User: The target is a YopX protein domain-containing protein from Douglaswolinvirus, possibly just one domain of it.

Target sequence: MKMSFEEAFKCMKNGGAVKPSTWYDDTYMMIDGTDFVDNIGNRTFLSYKEVIAEWEQVATIKVGDQLFCRDNDTNKKVFFYIAYAAGRFFAVNVYDENGDYYVQSHLEWLENEIKDNYTIVGNWNAKDLMEDC

Starting minibinder: SKREKLKEKAEFLKETIKMLKKTIKNLEKEIDAMEDDEDLKEEREEAIIKRAAHQQAKQYAEKFLKKVEKRLQ

Modelled complex:
């Protein structure tokens, strides 16, 4: 979905990852605290060229999402929080006190890995709920 | 009802926060146990990152719960 910089900025404020049409590689942008960062966590600077570009979201999931999932093999319910720490994205399994979580360097790779093993049946995003409340 | 759905969300979030607190406490014990051991330095750094990820999840759940509880007032 194509969007303006203003829309892309709002997407990033909600934990999303976005890419301007002027970038030729798989690099994308997100907000980490008060900074724009790229997909490996380096602080990113924008030129006017990017500000006036078309933008798109690189993954459907966002940092801060709570995903309600069903395990494709066992059919059991699993709940993930999507987190970002030290330049990496995590799917934190909320109820598995001994279980590993998924980790990836790119948000869309994490989404794909989740979808390989699970069916996403619901999604809560705490940042989106601020407007809906 | 919409109010009953909000109460269900609140209870779910309270349990989520409880579980995350337990996991974070366990990670803190692991991190402390690996202190000053050069053979475990990389493993300790990974546990610190795991704790940060769980702390972020807990912060989001707490923020979400606060909003749900405000709506229930």
């Amino acid at each position: 979905m194509k969007m303006s910089f203003e829309e892309a900025f709002k997407c990033m404020k909600n934990g999303g990852a976005v890419k301007p049409s002027t970038w030729y590689d798989d690099t994308y942008m997100m907000i980490d605290g008060t900074d724009f960062v790229d997909n490996i966590g380096n602080r990113t600077f924008l030129s006017y060229k990017e500000v006036i570009a078309e933008w798109e979201q690189v993954a459907t999931i966002k940092v801060g999402d709570q995903l309600f999932c069903r395990d494709n093999d066992t059919n059991k319910k699993v709940f993930f929080y999507i987190a970002y720490a030290a330049g990496r994205f995590f799917a934190v399994n909320v109820y598995d006190e001994n279980g590993d979580y998924y980790v990836q360097s790119h948000l869309e790779w994490l989404e794909n890995e989740i979808k390989d093993n699970y069916t996403i049946v619901g999604n809560w995003n705490a940042k989106d709920l601020m407007e809906d409340c | 009802s919409k109010r009953e759905k909000l109460k269900e969300k609140a209870e779910f979030l309270k349990e989520t926060i409880k579980m995350l607190k337990k996991t974070i406490k366990n990670l803190e014990k692991e991190i402390d146990a690996m202190e000053d051991d050069e053979d475990l330095k990389e493993e300790r750094e990974e546990a610190i990152i795991k704790r940060a990820a769980h702390q972020q999840a807990k912060q989001y759940a707490e923020k979400f719960l606060k909003k749900v509880e405000k709506r229930l007032q």

How does the starting design sit?

Expert: It lays two helices against the target. The first brings Lys9, Phe12 and Leu13 to target Trp124, and Glu15 and Met19 to target Tyr95. The second crosses the strands carrying target Tyr81, Phe90 and Val92, with Glu46 forming a salt bridge to target Arg88 at one end and Phe64 meeting Trp124 toward the other. All structures and binding effects here are a model's predictions, presumably reasonable but not measured.

User: What does the binder swap p.His54Gln do?

Expert: Predicted binding is reduced. His54, in the second helix, rests against target Val92, while the glutamine variant cannot be placed reliably. A flat ring may cover that valine better than a flexible amide does.

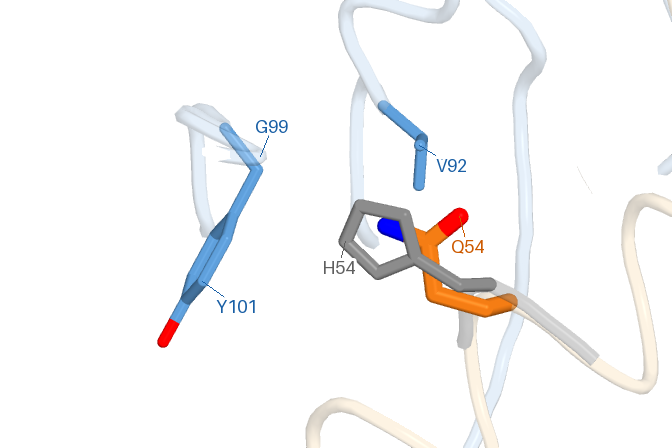
The p.His54Gln swap near target Val92, Gly99 and Tyr101, with the old side chain gray, the new one orange and target residues blue. In every panel, a dashed line is a polar contact in that particular model; the text goes by what most predictions agree on, which may be fewer bonds.

User: And p.Ala61Leu?

Expert: It comes out far behind in the prediction. Ala61, also in the second helix, lies against target Tyr81, and with leucine the model finds no convincing arrangement. A bulky, wholly nonpolar side chain probably fits this spot poorly.

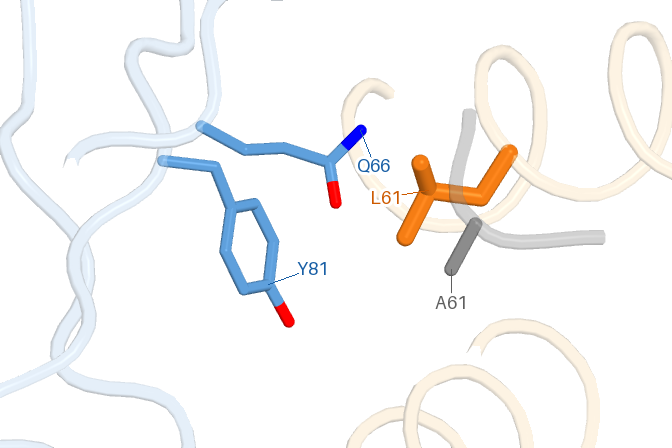
The p.Ala61Leu swap beside target Gln66 and Tyr81.

User: What about its neighbor, with p.Tyr60Ile?

Expert: Predicted binding is essentially unchanged. Tyrosine touches target Val63, Gly64 and Tyr81. Isoleucine keeps Gly64 and Tyr81, while binder Phe12 loses touch with target Gln66. The ring appears dispensable here, and Tyr60 stays.

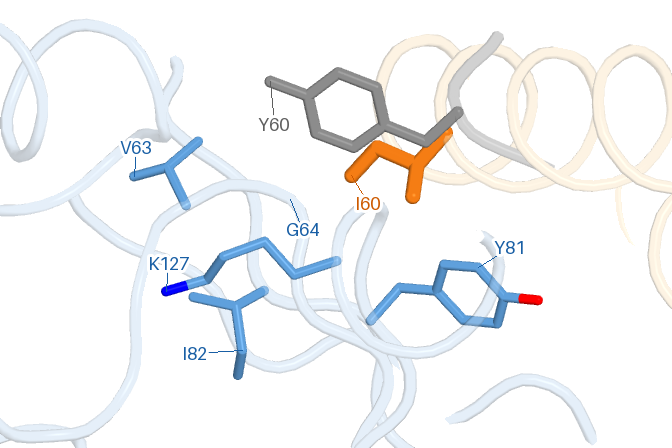
The p.Tyr60Ile swap with target Val63, Gly64 and Tyr81.

User: And a larger ring, p.Tyr60Trp?

Expert: That is also about level in the prediction. Tryptophan gives up target Val63 and Gly64, but reaches Ala126 and adds a hydrogen bond to its contact with Tyr81. Gains and losses may cancel, so the starting design remains the best design so far.

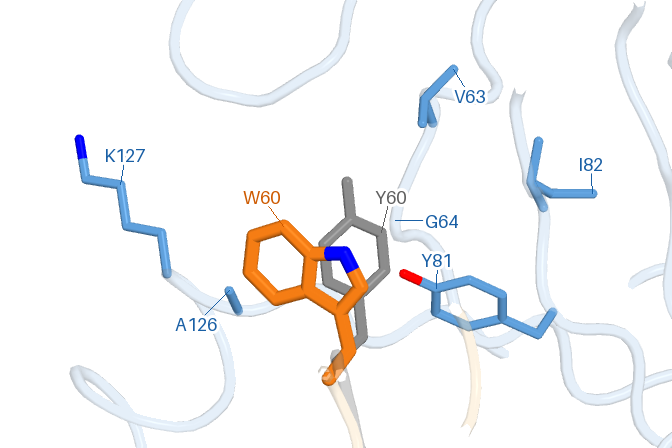
The p.Tyr60Trp swap among target Val63, Gly64, Tyr81 and Ala126.

User: How does p.Ala57Val + p.Ala61Val fare?

Expert: The pair comes out behind in the prediction. Both alanines face target Tyr81, and with valines the placement becomes uncertain. Valine branches next to the backbone, which could crowd the tyrosine or strain the helix; either swap could be responsible.

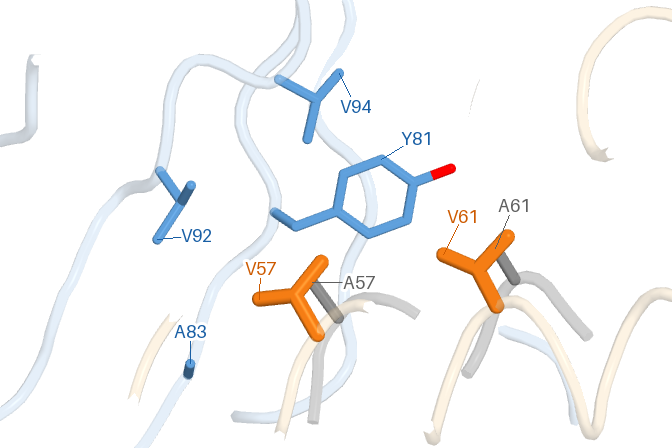
The p.Ala57Val + p.Ala61Val swaps near target Tyr81, Val92 and Val94.

User: What happens with p.His54Leu + p.Arg71Lys?

Expert: Predicted binding drops, and no dependable complex emerges. Arg71, near the end of the second helix, only grazes target Cys133, whereas His54 sits against target Val92. Given the first round, losing histidine is the likelier cause, though this pair cannot establish that.

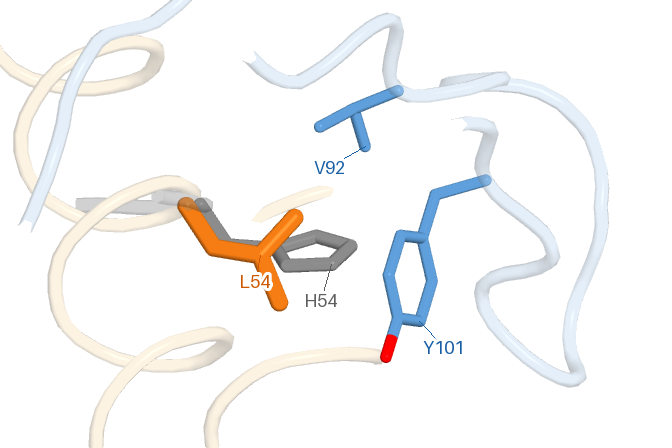
The p.His54Leu swap beside target Val92 and Tyr101.

User: And p.Gln56Tyr?

Expert: Predicted binding is reduced. Gln56, midway along the second helix, touches target Ala83 and hydrogen-bonds to the backbone of target Tyr84. The variant has no trustworthy placement, perhaps because a rigid ring cannot reproduce the amide's approach to that backbone.

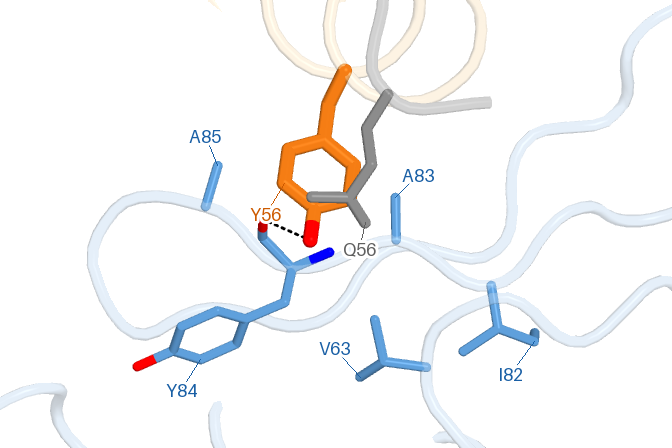
The p.Gln56Tyr swap near target Ala83, Tyr84 and Ala85.

User: What does p.Lys9Met do in the first helix?

Expert: Predicted binding is improved. Lysine touches target Trp124; methionine keeps that contact and also reaches target Leu129. An uncharged, flexible chain plausibly suits this greasy patch better. Elsewhere, binder Leu13 leaves Trp124, and binder Lys67 shifts from target Met130 to Ala126. This becomes the best design so far, and later rounds build on it.

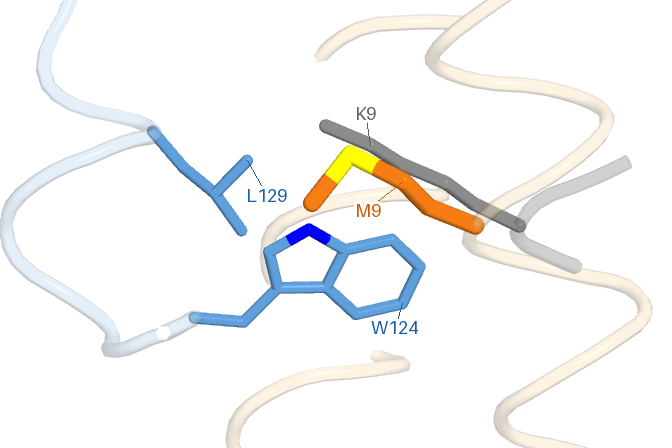
The p.Lys9Met swap with target Trp124 and Leu129.

User: How about p.Thr16Lys + p.Ala57Lys + p.Arg71Lys?

Expert: Predicted binding falls sharply, leaving no reliable pose. In the best design so far, binder Thr16 touches target Tyr81 and Val94, Ala57 touches Tyr81, and Arg71 now hydrogen-bonds to the backbone of target Leu129 and Met130. Long, charged chains may be hard to bury beside Tyr81, but the three effects cannot be separated.

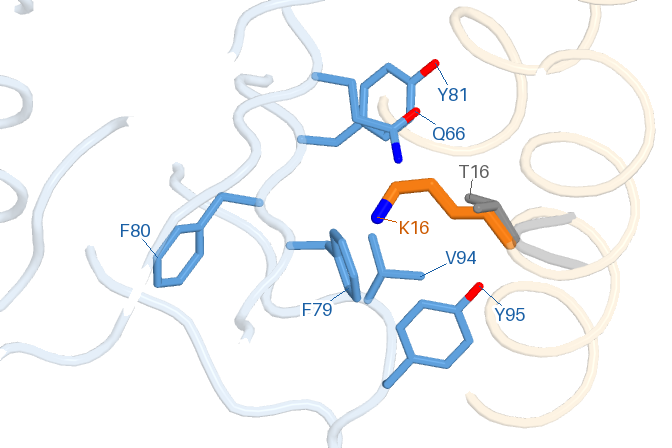
The p.Thr16Lys swap near target Tyr81, Val94 and Tyr95, with the variant laid onto the earlier design's pose.

User: And p.Thr16Ala by itself?

Expert: The prediction hardly moves. Threonine rests on target Tyr81 and Val94, while alanine merely brushes those and Tyr95. Binder Lys50 gains a hydrogen bond to the backbone of target Gly99, and binder Lys67 regains target Met130. Threonine seems to contribute little that cannot be replaced, but it stays after this round.

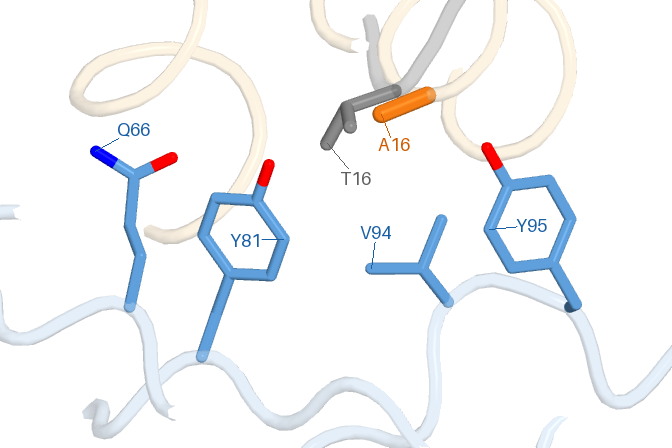
The p.Thr16Ala swap near target Tyr81, Val94 and Tyr95.

User: What comes of p.Lys50Tyr + p.His54Met?

Expert: It comes out behind in the prediction, with its position on the target unresolved. Binder Lys50 had touched target Gly99 and Tyr101, and His54, a helical turn away, target Val92 and Gly99. Another histidine replacement accompanies a loss, although the tyrosine may share the blame.

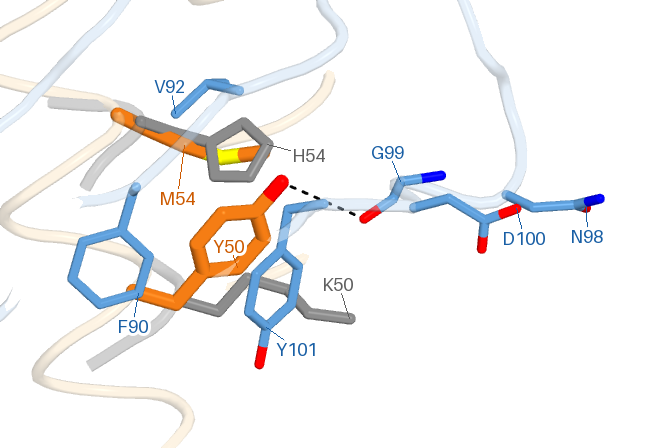
The p.Lys50Tyr + p.His54Met swaps near target Val92, Gly99 and Tyr101.

User: And p.Phe64Ile + p.Arg71Leu?

Expert: Predicted binding is reduced. Phe64 spans target Trp124, Asn125, Ala126 and Leu129, but isoleucine reaches only Ala126. Leu71 makes no lasting contact and cannot supply arginine's hydrogen bonds to the backbone of target Leu129 and Met130. Binder Lys67 also leaves Ala126. Both swaps thin the contacts here, so either could matter.

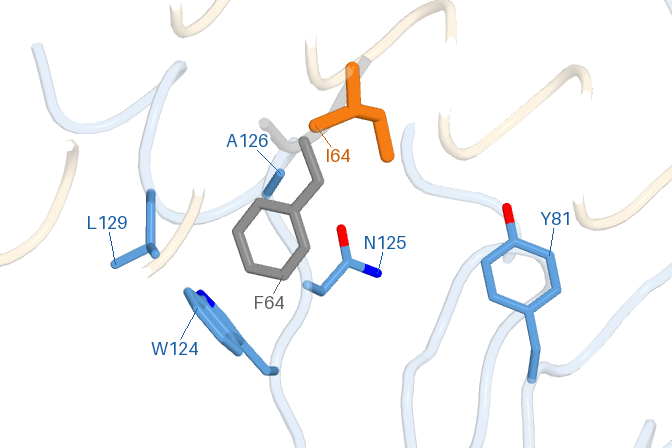
The p.Phe64Ile swap with target Trp124, Asn125, Ala126 and Leu129.

User: What about p.Glu46Ile + p.Ala53Glu?

Expert: The prediction puts it far behind, without a credible pose. Glu46, early in the second helix, by now only skims target Arg88 and Tyr101, while Ala53 lies against target Phe90. Pressing a negative charge against that ring is a plausible cost, though removing the charge near Arg88 may contribute.

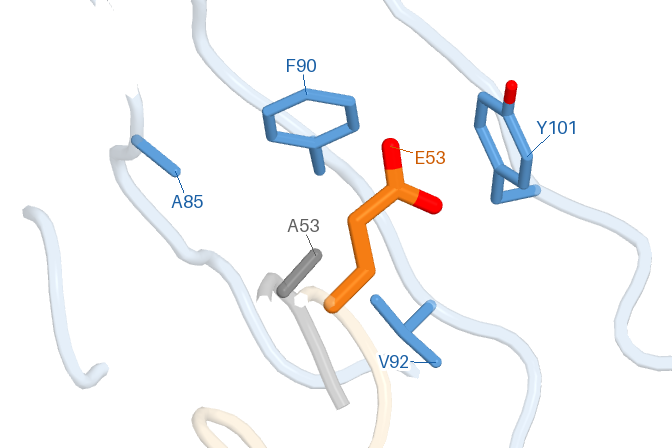
The p.Ala53Glu swap near target Phe90, Val92 and Tyr101.

User: How does p.Thr16Ala + p.Ala61Asn + p.Lys63Leu do?

Expert: It comes out ahead in the prediction. Position 16 trades target Tyr81 and Val94 for Tyr95. Position 61 trades Tyr81 for a hydrogen bond to target Gln66, while position 63 has no stable contact before or after. Binder Asn26 also gains a hydrogen bond to target Glu97.

Asparagine is close to leucine in size, so polarity may explain why position 61 accepts it, but no variant isolates its contribution. All three swaps join Met9 in the best design so far.

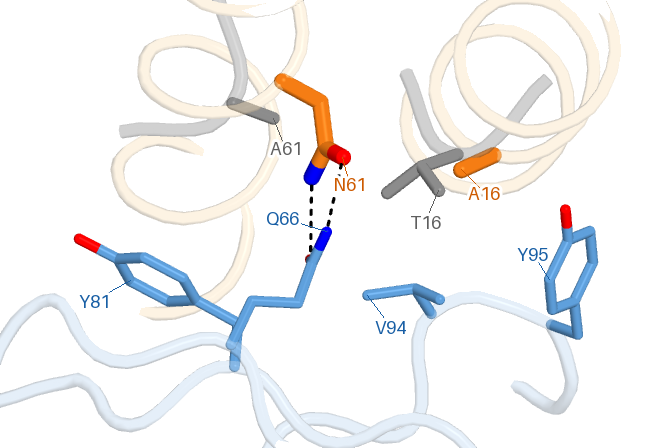
The p.Thr16Ala + p.Ala61Asn swaps with target Gln66, Tyr81 and Tyr95.

User: And p.Asn26Lys + p.Lys50Ile?

Expert: Predicted binding is improved. Lys26, in the first helix, gives up the hydrogen bond to target Glu97 and finds no steady partner. Lys50 had only brushed target Phe90, Glu97 and Asp100, whereas isoleucine settles against Tyr101. Binder Met19 gains target Asp96 and Glu97, and binder Thr23 gains target Gly99. Nonpolar contact with Tyr101 and a closer fit along this loop may outweigh the lost bond. Both swaps carry forward, with neither individually credited.

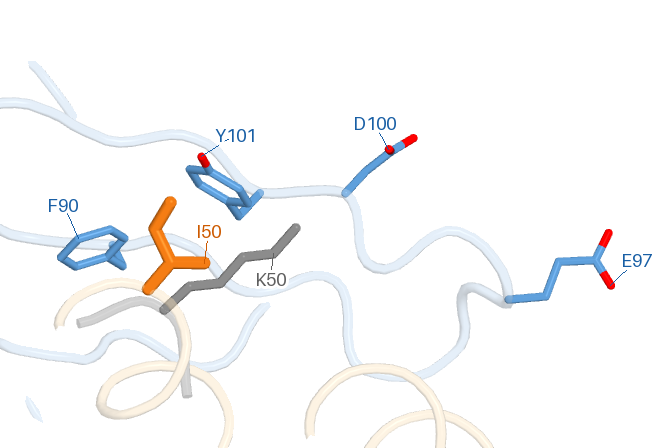
The p.Lys50Ile swap near target Phe90, Glu97, Asp100 and Tyr101.

User: What does p.Gln56Ile + p.Phe64Leu do?

Expert: It falls behind in the prediction. Ile56 touches target Tyr81, giving up glutamine's contact with Ala83 and its bond to the Tyr84 backbone. Leu64 keeps target Ala126 but loses Trp124 and Asn125. Binder Tyr60 loses a hydrogen bond to Asn125, while Arg71 gains contact with target Cys133. The lost backbone bond and the lost ring are both plausible causes.

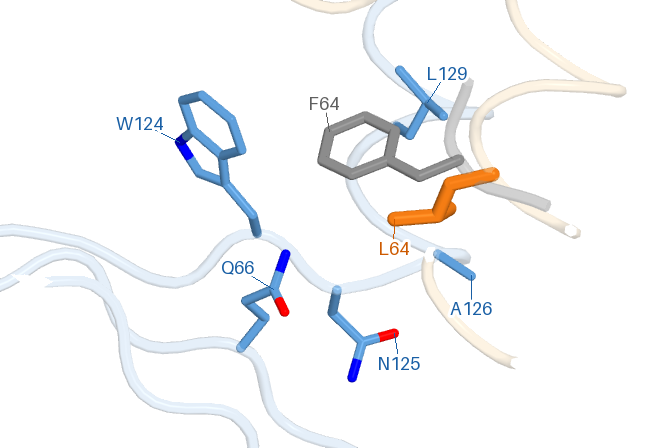
The p.Phe64Leu swap near target Trp124, Asn125 and Ala126.

User: Which design is best overall?

Expert: The one carrying p.Lys9Met + p.Thr16Ala + p.Asn26Lys + p.Lys50Ile + p.Ala61Asn + p.Lys63Leu. Its predicted binding is far better than the start's, and the interface is modelled with confidence.

Final sequence: SKREKLKEMAEFLKEAIKMLKKTIKKLEKEIDAMEDDEDLKEEREEAIIIRAAHQQAKQYNELFLKKVEKRLQ

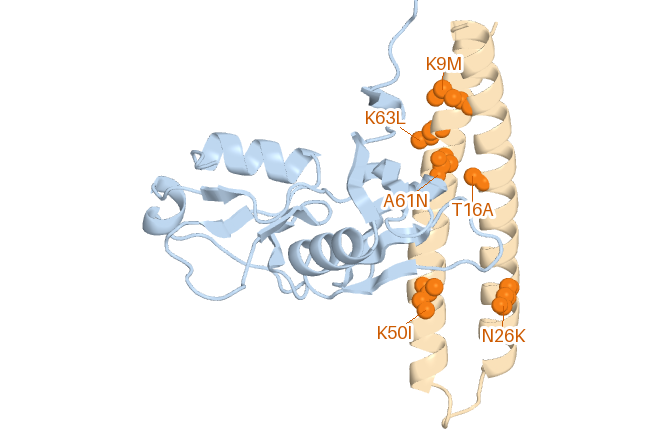
The whole final complex, with the target pale blue, the binder pale orange and side chains that differ from the start as orange spheres.

User: So what does this target want from a binder?

Expert: The predictions favor nonpolar cover for target Trp124, supplied by binder Met9, Phe12, Leu13 and Phe64; Met9 is the only gain shown by a lone swap. Over the strands, they favor small Ala53 and Ala57 against target Phe90 and Tyr81, flanked by nonpolar Ile49 and Ile50.

They also favor well-placed polar groups: binder His54 by target Val92 and Gly99, Gln56 at the Tyr84 backbone, and probably Asn61 at Gln66. Binder Glu46 and Arg71 hold the two ends, at target Arg88 and the Met130 backbone. Position 60 accepts varied large side chains, and position 16 can be alanine or threonine.

The predictions argue against replacing binder His54 or Gln56, or putting leucine at 61. On evidence from combined swaps only, they also discourage charges at 16, 53 or 57, valines at 57 and 61, and trading the Phe64 ring for an aliphatic chain.